# Designing a nanobody against a Thelazia callipaeda nuclear receptor protein

The target is a nuclear receptor domain-containing protein from Thelazia callipaeda.

Target sequence: MVKKLCKICKRKATGRHYGVESCEACKCFFRRVAKSRVKYYCQNGGSCKIDLDKRSSCQACRFNLCIDAGMTFLRK

Starting nanobody, numbered sequentially along the chain: QVQLQESGGGLVQAGGSLRLSCAASGNLDNVFLMGWYRQAPGKERELVAGIYDPVGPRYADSVKGRFTISRDNAKNTVYLQMNSLKPEDTAVYYCAVIRYLDEDTDDVYDYWGQGTQVTVSS

All structures and changes in binding described here are computed predictions, unconfirmed by measurement.

Variant 1. D53P changes the binder's Asp53, in CDR2, which makes a salt bridge and a backbone hydrogen bond with the target's Lys39. Following this change, the complex shows greatly improved predicted binding, and the variant becomes the baseline. Pro53 only grazes Lys39, while the binder's Phe32 gains contact with the target's Thr72 and loses Phe63. Proline restricts the backbone, so it may hold the loop in a useful shape that outweighs the lost bonds.

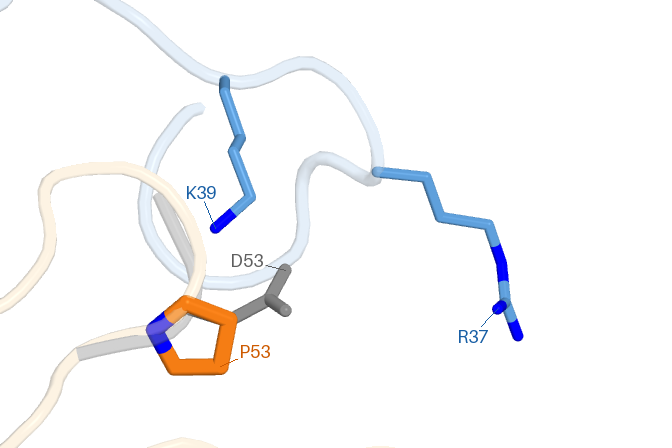
D53P near the target's Arg37 and Lys39, with the old side chain in gray, the new one in orange and target residues in blue. Dashes in these pictures mark polar contacts in a single prediction; some don't hold up in repeat predictions, and the text doesn't count them.

Variant 2. P53G, Y100L, Y109E and D110Y come together. Pro53 grazes the target's Lys39, Tyr100 lies against its Lys35 and hydrogen-bonds to that backbone, Tyr109 has no steady partner, and Asp110 touches its Leu74. The binder is now predicted to bind far less readily, and the baseline stays. Leu100 meets the target's Ala34, Lys35 and Phe73, and Tyr110 adds hydrogen bonds to the target backbone. Glycine may loosen CDR2, but no single change can be blamed.

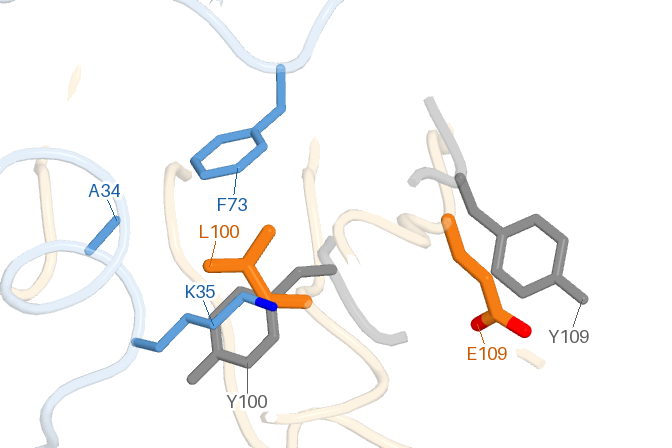
Y100L and Y109E, with the target's Ala34, Lys35 and Phe73.

Variant 3. E103D shortens an acidic CDR3 residue that only brushes the target's Lys35. Relative to the baseline, it is predicted to bind about the same, and it is not kept. Asp103 has the same charge and the same marginal contact, which probably explains the indifference.

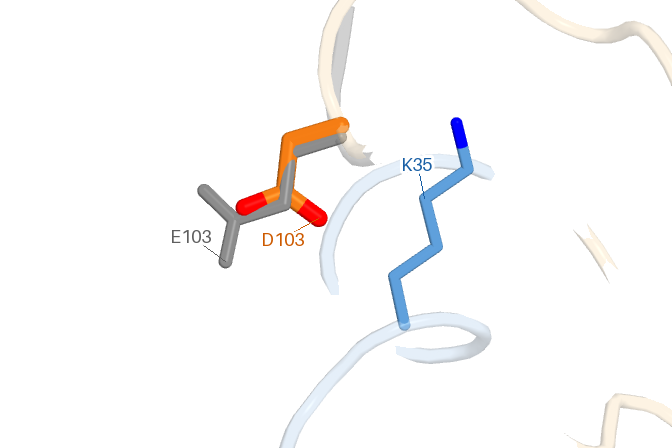
E103D beside the target's Lys35.

Variant 4. This variant combines F32L, P53Q, R58L and V108R. Phe32 rests on the target's Phe30, Ala34, Thr72 and Phe73, and Pro53 grazes its Lys39. Arg58 touches the target's Asn64 and Ile67 and forms a salt bridge with Asp68, while Val108 touches its Phe73. Following these changes, predicted binding is severely impaired, and the baseline stands. No reliable bound arrangement emerges, so new contacts cannot be read. Losing an aromatic ring, a proline and a salt bridge at once may be too much.

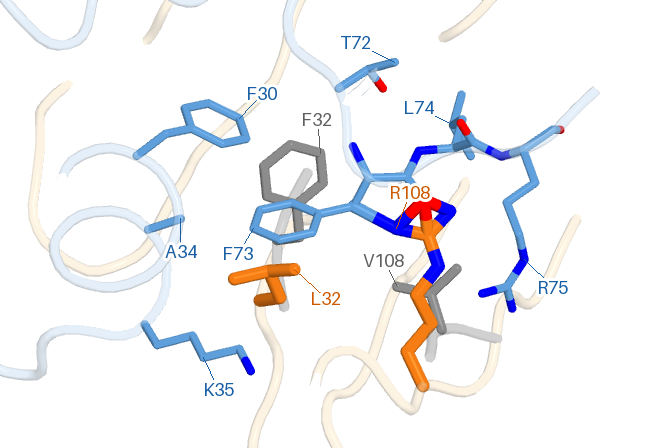
F32L and V108R, with target residues including Phe30, Ala34, Thr72 and Phe73.

Variant 5. T105S removes a methyl group from Thr105, which makes a backbone hydrogen bond with the target's Lys35. The binder is expected to bind about as before, so the baseline keeps threonine. Ser105 makes the same bond, suggesting that the methyl contributes little.

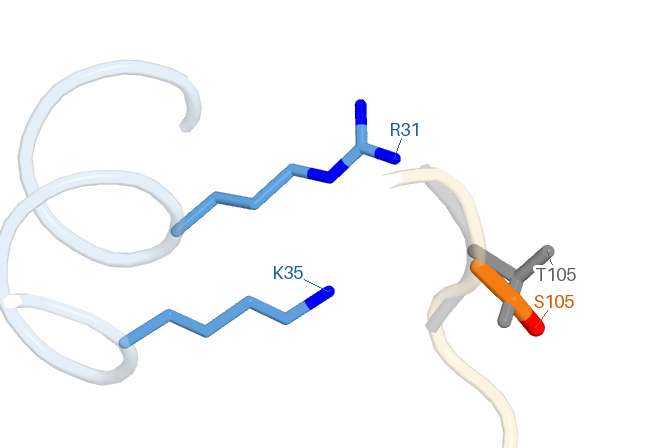
T105S near the target's Arg31 and Lys35.

Variant 6. V55I enlarges Val55, a CDR2 residue lying against Ala60 and Phe63 on a target helix. Relative to the baseline, it is predicted to bind worse and is set aside. Ile55 keeps both partners, but the binder's Arg58 loses contact with the target's Ile67. In this setting the extra bulk may nudge the loop.

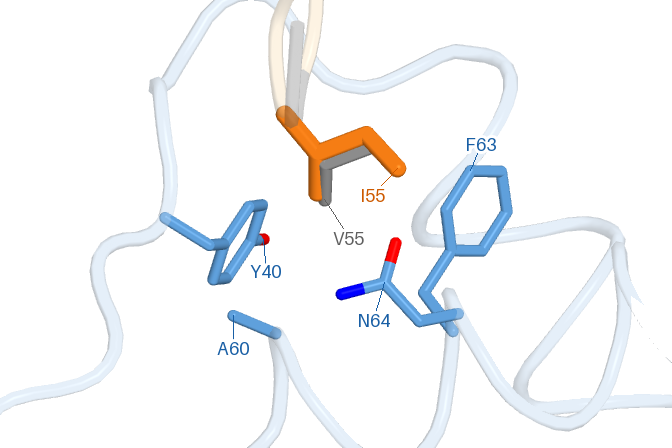
V55I with the target's Tyr40, Ala60, Phe63 and Asn64.

Variant 7. V55A shrinks the same valine, which touches the target's Ala60 and Phe63. Following this change, computed binding is greatly impaired, and the baseline is retained. Ala55 still reaches Phe63 but no longer Ala60. A lone methyl group is probably too small to cover this nonpolar patch.

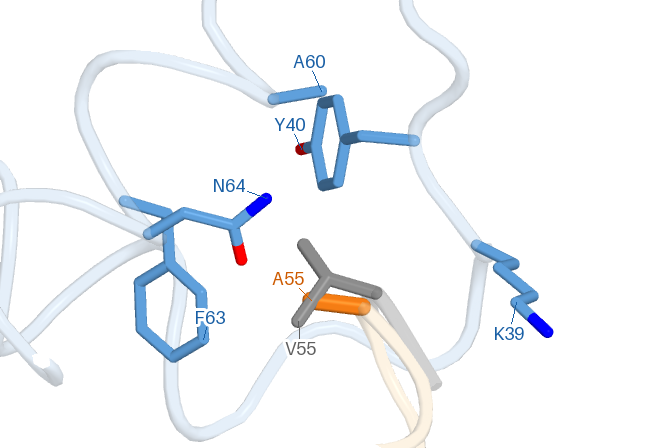
V55A with target residues including Ala60 and Phe63.

Variant 8. Y100Q replaces the CDR3 tyrosine that leans on the target's Lys35 and hydrogen-bonds to its backbone. The binder is predicted to bind less readily, and the change is dropped. Gln100 makes only glancing contact with the target's Ala34, Lys35 and Phe73. A flexible polar side chain seems a poor substitute for a flat ring against the hydrocarbon stem of the lysine.

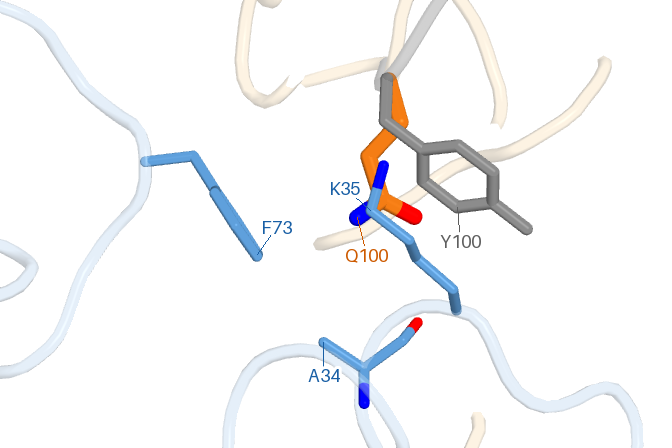
Y100Q with the target's Ala34, Lys35 and Phe73.

Variant 9. P54G changes Pro54, which nestles against the target's Val33, Ala34 and Tyr40 and shares a backbone-to-backbone hydrogen bond with Tyr40. Relative to the baseline, it is predicted to bind far worse and is not adopted. The modelled complex has no dependable geometry. Glycine removes both the nonpolar ring and its restraint on the backbone, and either loss could matter.

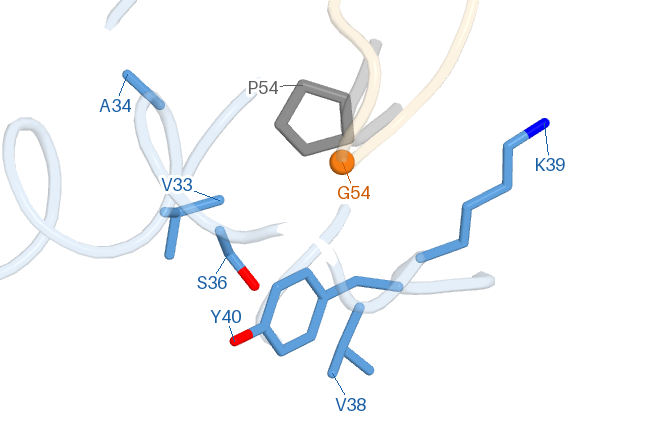
P54G with target residues including Val33, Ala34 and Tyr40.

Variant 10. V55I, Y100F, E103D and V108S are made together. Val55 touches the target's Ala60 and Phe63, Tyr100 and more faintly Glu103 meet its Lys35, and Val108 touches its Phe73. Following these changes, the complex shows improved predicted binding, and all four enter the baseline. Ile55 extends to the target's Asn64, and Phe100 lies against both Lys35 and Phe73. Asp103 makes a backbone hydrogen bond with Lys35 and a salt bridge with the target's Arg37, while Ser108 hydrogen-bonds to the backbone of Phe73. Alone, V55I was unfavorable and E103D neutral, so the gain probably comes from the other changes or from the combination.

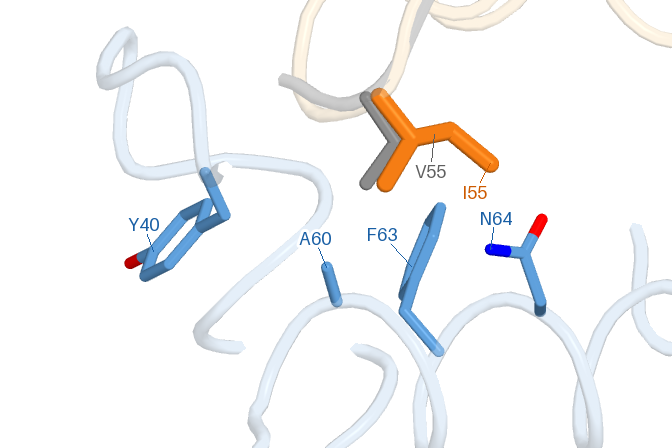
V55I with the target's Tyr40, Ala60, Phe63 and Asn64.

Variant 11. F100K puts a positive charge in place of the ring that touches the target's Lys35 and Phe73. The binder is expected to bind far less readily, and the baseline keeps Phe100. Lys100 retains only Phe73, and the binder's Asp102 loses its backbone hydrogen bond with Lys35. Repulsion from the target's nearby Arg31, Lys35 and Arg37 likely compounds the loss of the ring.

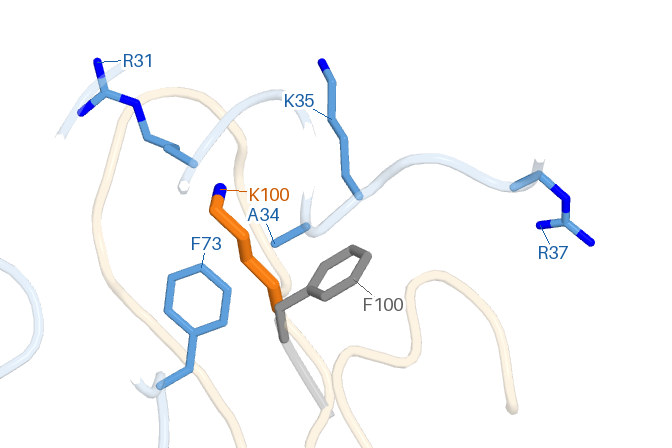
F100K with target residues including Arg31, Lys35, Arg37 and Phe73.

Variant 12. This variant carries F32V, Y52E, F100L and T105K. Phe32 contacts the target's Phe30, Ala34, Ile67, Thr72 and Phe73, and Tyr52 also touches Ile67. Phe100 meets the target's Lys35 and Phe73, and Thr105 makes a backbone hydrogen bond with Lys35. Relative to the baseline, it is predicted to bind far worse and is discarded. The binder shifts on the target: Val32 keeps only Phe73, Glu52 moves to Thr72 and Phe73, and Leu100 and Lys105 reach Arg31. The binder's Pro54 loses its hold on the target's Tyr40. Removing so much aromatic surface may unseat the binder, though the effects cannot be separated.

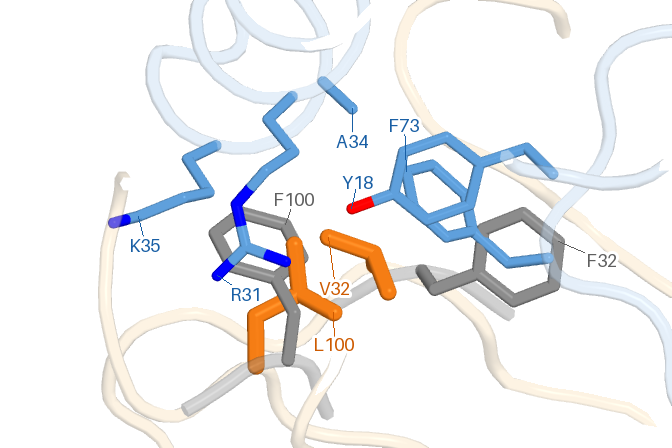
F32V and F100L, with the old binder laid onto the new pose and target residues including Arg31, Lys35 and Phe73.

Variant 13. F32V now comes alone, replacing the CDR1 ring that touches the target's Phe30, Ala34, Ile67, Thr72 and Phe73. Following this change, predicted binding is greatly impaired, and the baseline stands. Val32 reaches only Ala34 and Phe73, and the binder's Arg58 loses its hydrogen bond with the target's Asn64. Valine appears too short to fill this largely nonpolar site, and its effect alone could explain much of the previous result.

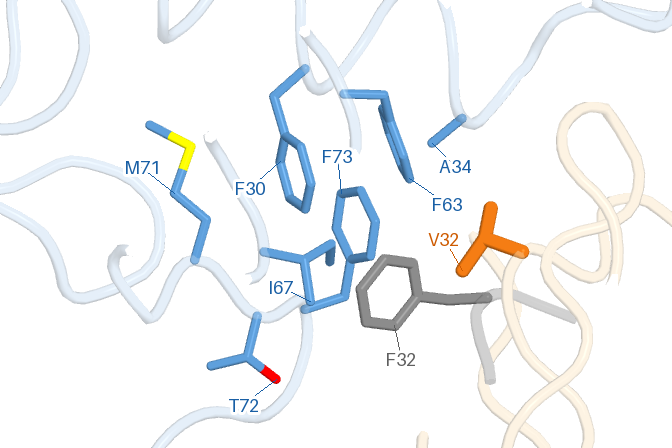
F32V with target residues including Phe30, Ala34, Ile67, Thr72 and Phe73.

Variant 14. T105S is tried on the current baseline, where Thr105 still makes its backbone hydrogen bond with the target's Lys35. The binder is predicted to bind much as before, and the change is not carried forward. The bond persists with serine, again suggesting that the methyl group matters little.

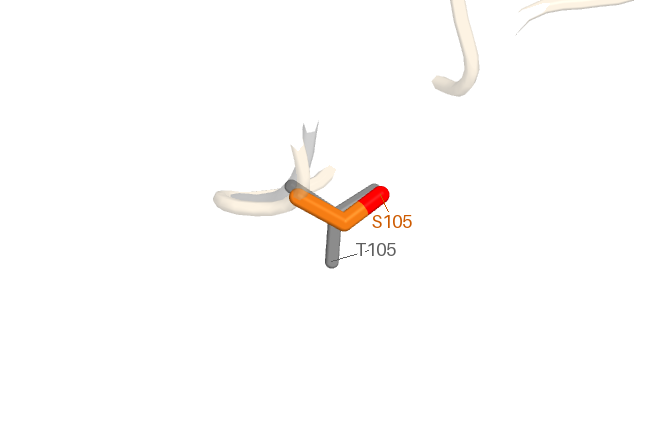
T105S, with no target residue close enough to be drawn.

Variant 15. F32L, P54Q, R58H and I98W are combined. Phe32 fills the site around the target's Phe30 and Phe73, and Pro54 meets its Val33, Tyr40 and Phe63. Arg58 bonds with the target's Asn64 and Asp68, and Ile98 touches its Phe73 and Leu74. Relative to the baseline, this variant is expected to bind far worse and is left behind. No trustworthy placement of the binder is found. Positions 32 and 54 have each proved sensitive alone, so the result says little about His58 or Trp98.

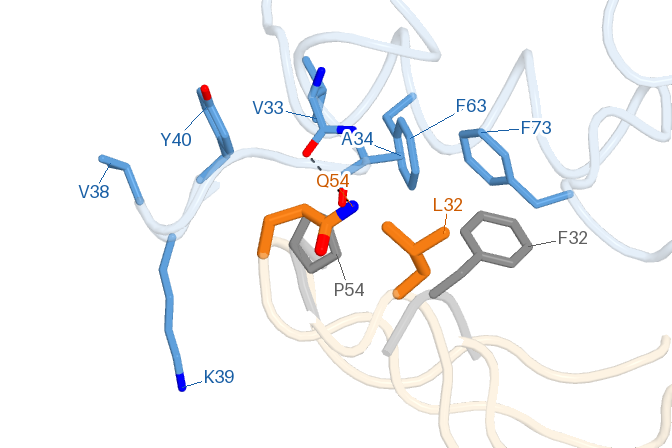
P54Q and F32L, with target residues including Val33, Tyr40, Phe63 and Phe73.

Variant 16. R99G removes the side chain of a CDR3 arginine that has no steady contact with the target. Following this change, the complex shows improved predicted binding, and the variant becomes the baseline. Gly99 just brushes the target's Phe73, and the binder's Arg58 regains the target's Ile67, but these contacts hardly explain the gain. Shedding a positive charge may suit this basic target, or glycine may let CDR3 settle more comfortably.

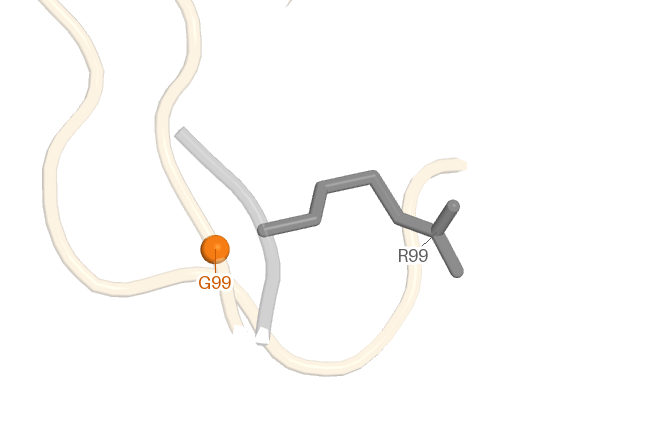
R99G, with no target residue close enough to be drawn.

Variant 17. P53S, I55V, S108V and D110Y come together. Pro53 grazes the target's Lys39, Ile55 touches its Ala60 and Phe63, Ser108 hydrogen-bonds to its Phe73 backbone, and Asp110 touches its Leu74. The binder is predicted to bind less readily, so the baseline stays. Val55 and Tyr110 keep the old partners, but Val108 cannot make the serine's hydrogen bond. The binder's Phe32 trades the target's Phe30, Ile67 and Thr72 for Ala34 and Phe63. The lost bond and a looser CDR2 are both plausible causes.

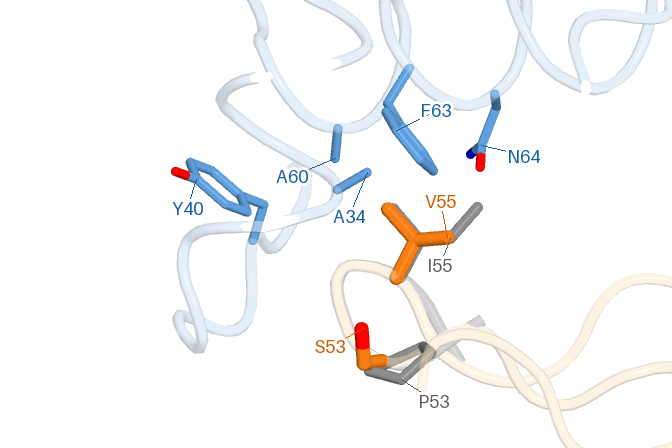
I55V and P53S, with target residues including Ala34, Ala60 and Phe63.

Variant 18. P54L replaces the proline that touches the target's Val33, Tyr40 and Phe63 and hydrogen-bonds to Tyr40 through the backbone. Relative to the baseline, it is predicted to bind far worse and is not kept. Leu54 contacts Val33, Ala34 and Phe63, but the link to Tyr40 is gone. Since glycine also fares badly here, the position seems to need proline's shape, and nonpolar bulk does not suffice.

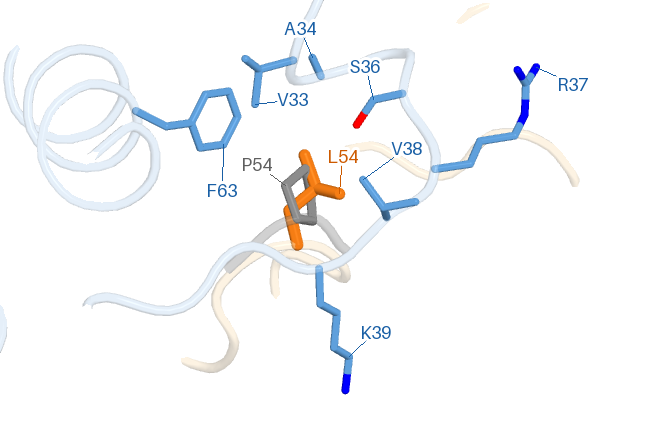
P54L with target residues including Val33, Ala34 and Phe63.

The best design overall is variant 16, which carries D53P, V55I, R99G, Y100F, E103D and V108S. It is predicted to bind far better than the starting nanobody, with a confidently modelled interface.

Final sequence: QVQLQESGGGLVQAGGSLRLSCAASGNLDNVFLMGWYRQAPGKERELVAGIYPPIGPRYADSVKGRFTISRDNAKNTVYLQMNSLKPEDTAVYYCAVIGFLDDDTDDSYDYWGQGTQVTVSS

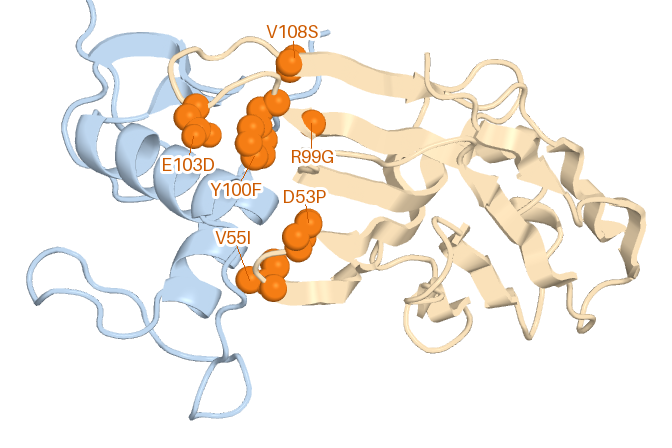
The final complex, with the target in pale blue, the binder in pale orange and the side chains that differ from the start as orange spheres.

For this target, the predictions favor a large aromatic side chain at binder position 32, against the target's Phe30, Ile67, Thr72 and Phe73. In CDR2 they favor prolines at 53 and 54, with the backbone of 54 bonded to the target's Tyr40. Position 55 needs a branched nonpolar side chain against the target's Ala60 and Phe63, and whether valine or isoleucine does better depends on the other changes. The binder's Arg58 pairs with the target's Asp68, though its value is never tested alone.

In CDR3, the predictions favor glycine over arginine at 99 and an aromatic ring at 100, beside the target's Lys35 and Phe73. Binder positions 102, 103 and 105 make backbone hydrogen bonds with Lys35, and conservative changes at 103 and 105 are tolerated. Serine at 108 adds a bond to the target's Phe73 backbone, but its benefit is not isolated. The changes to avoid are shrinking position 32 or 55, replacing Pro54, and putting a flexible polar or positively charged side chain at 100.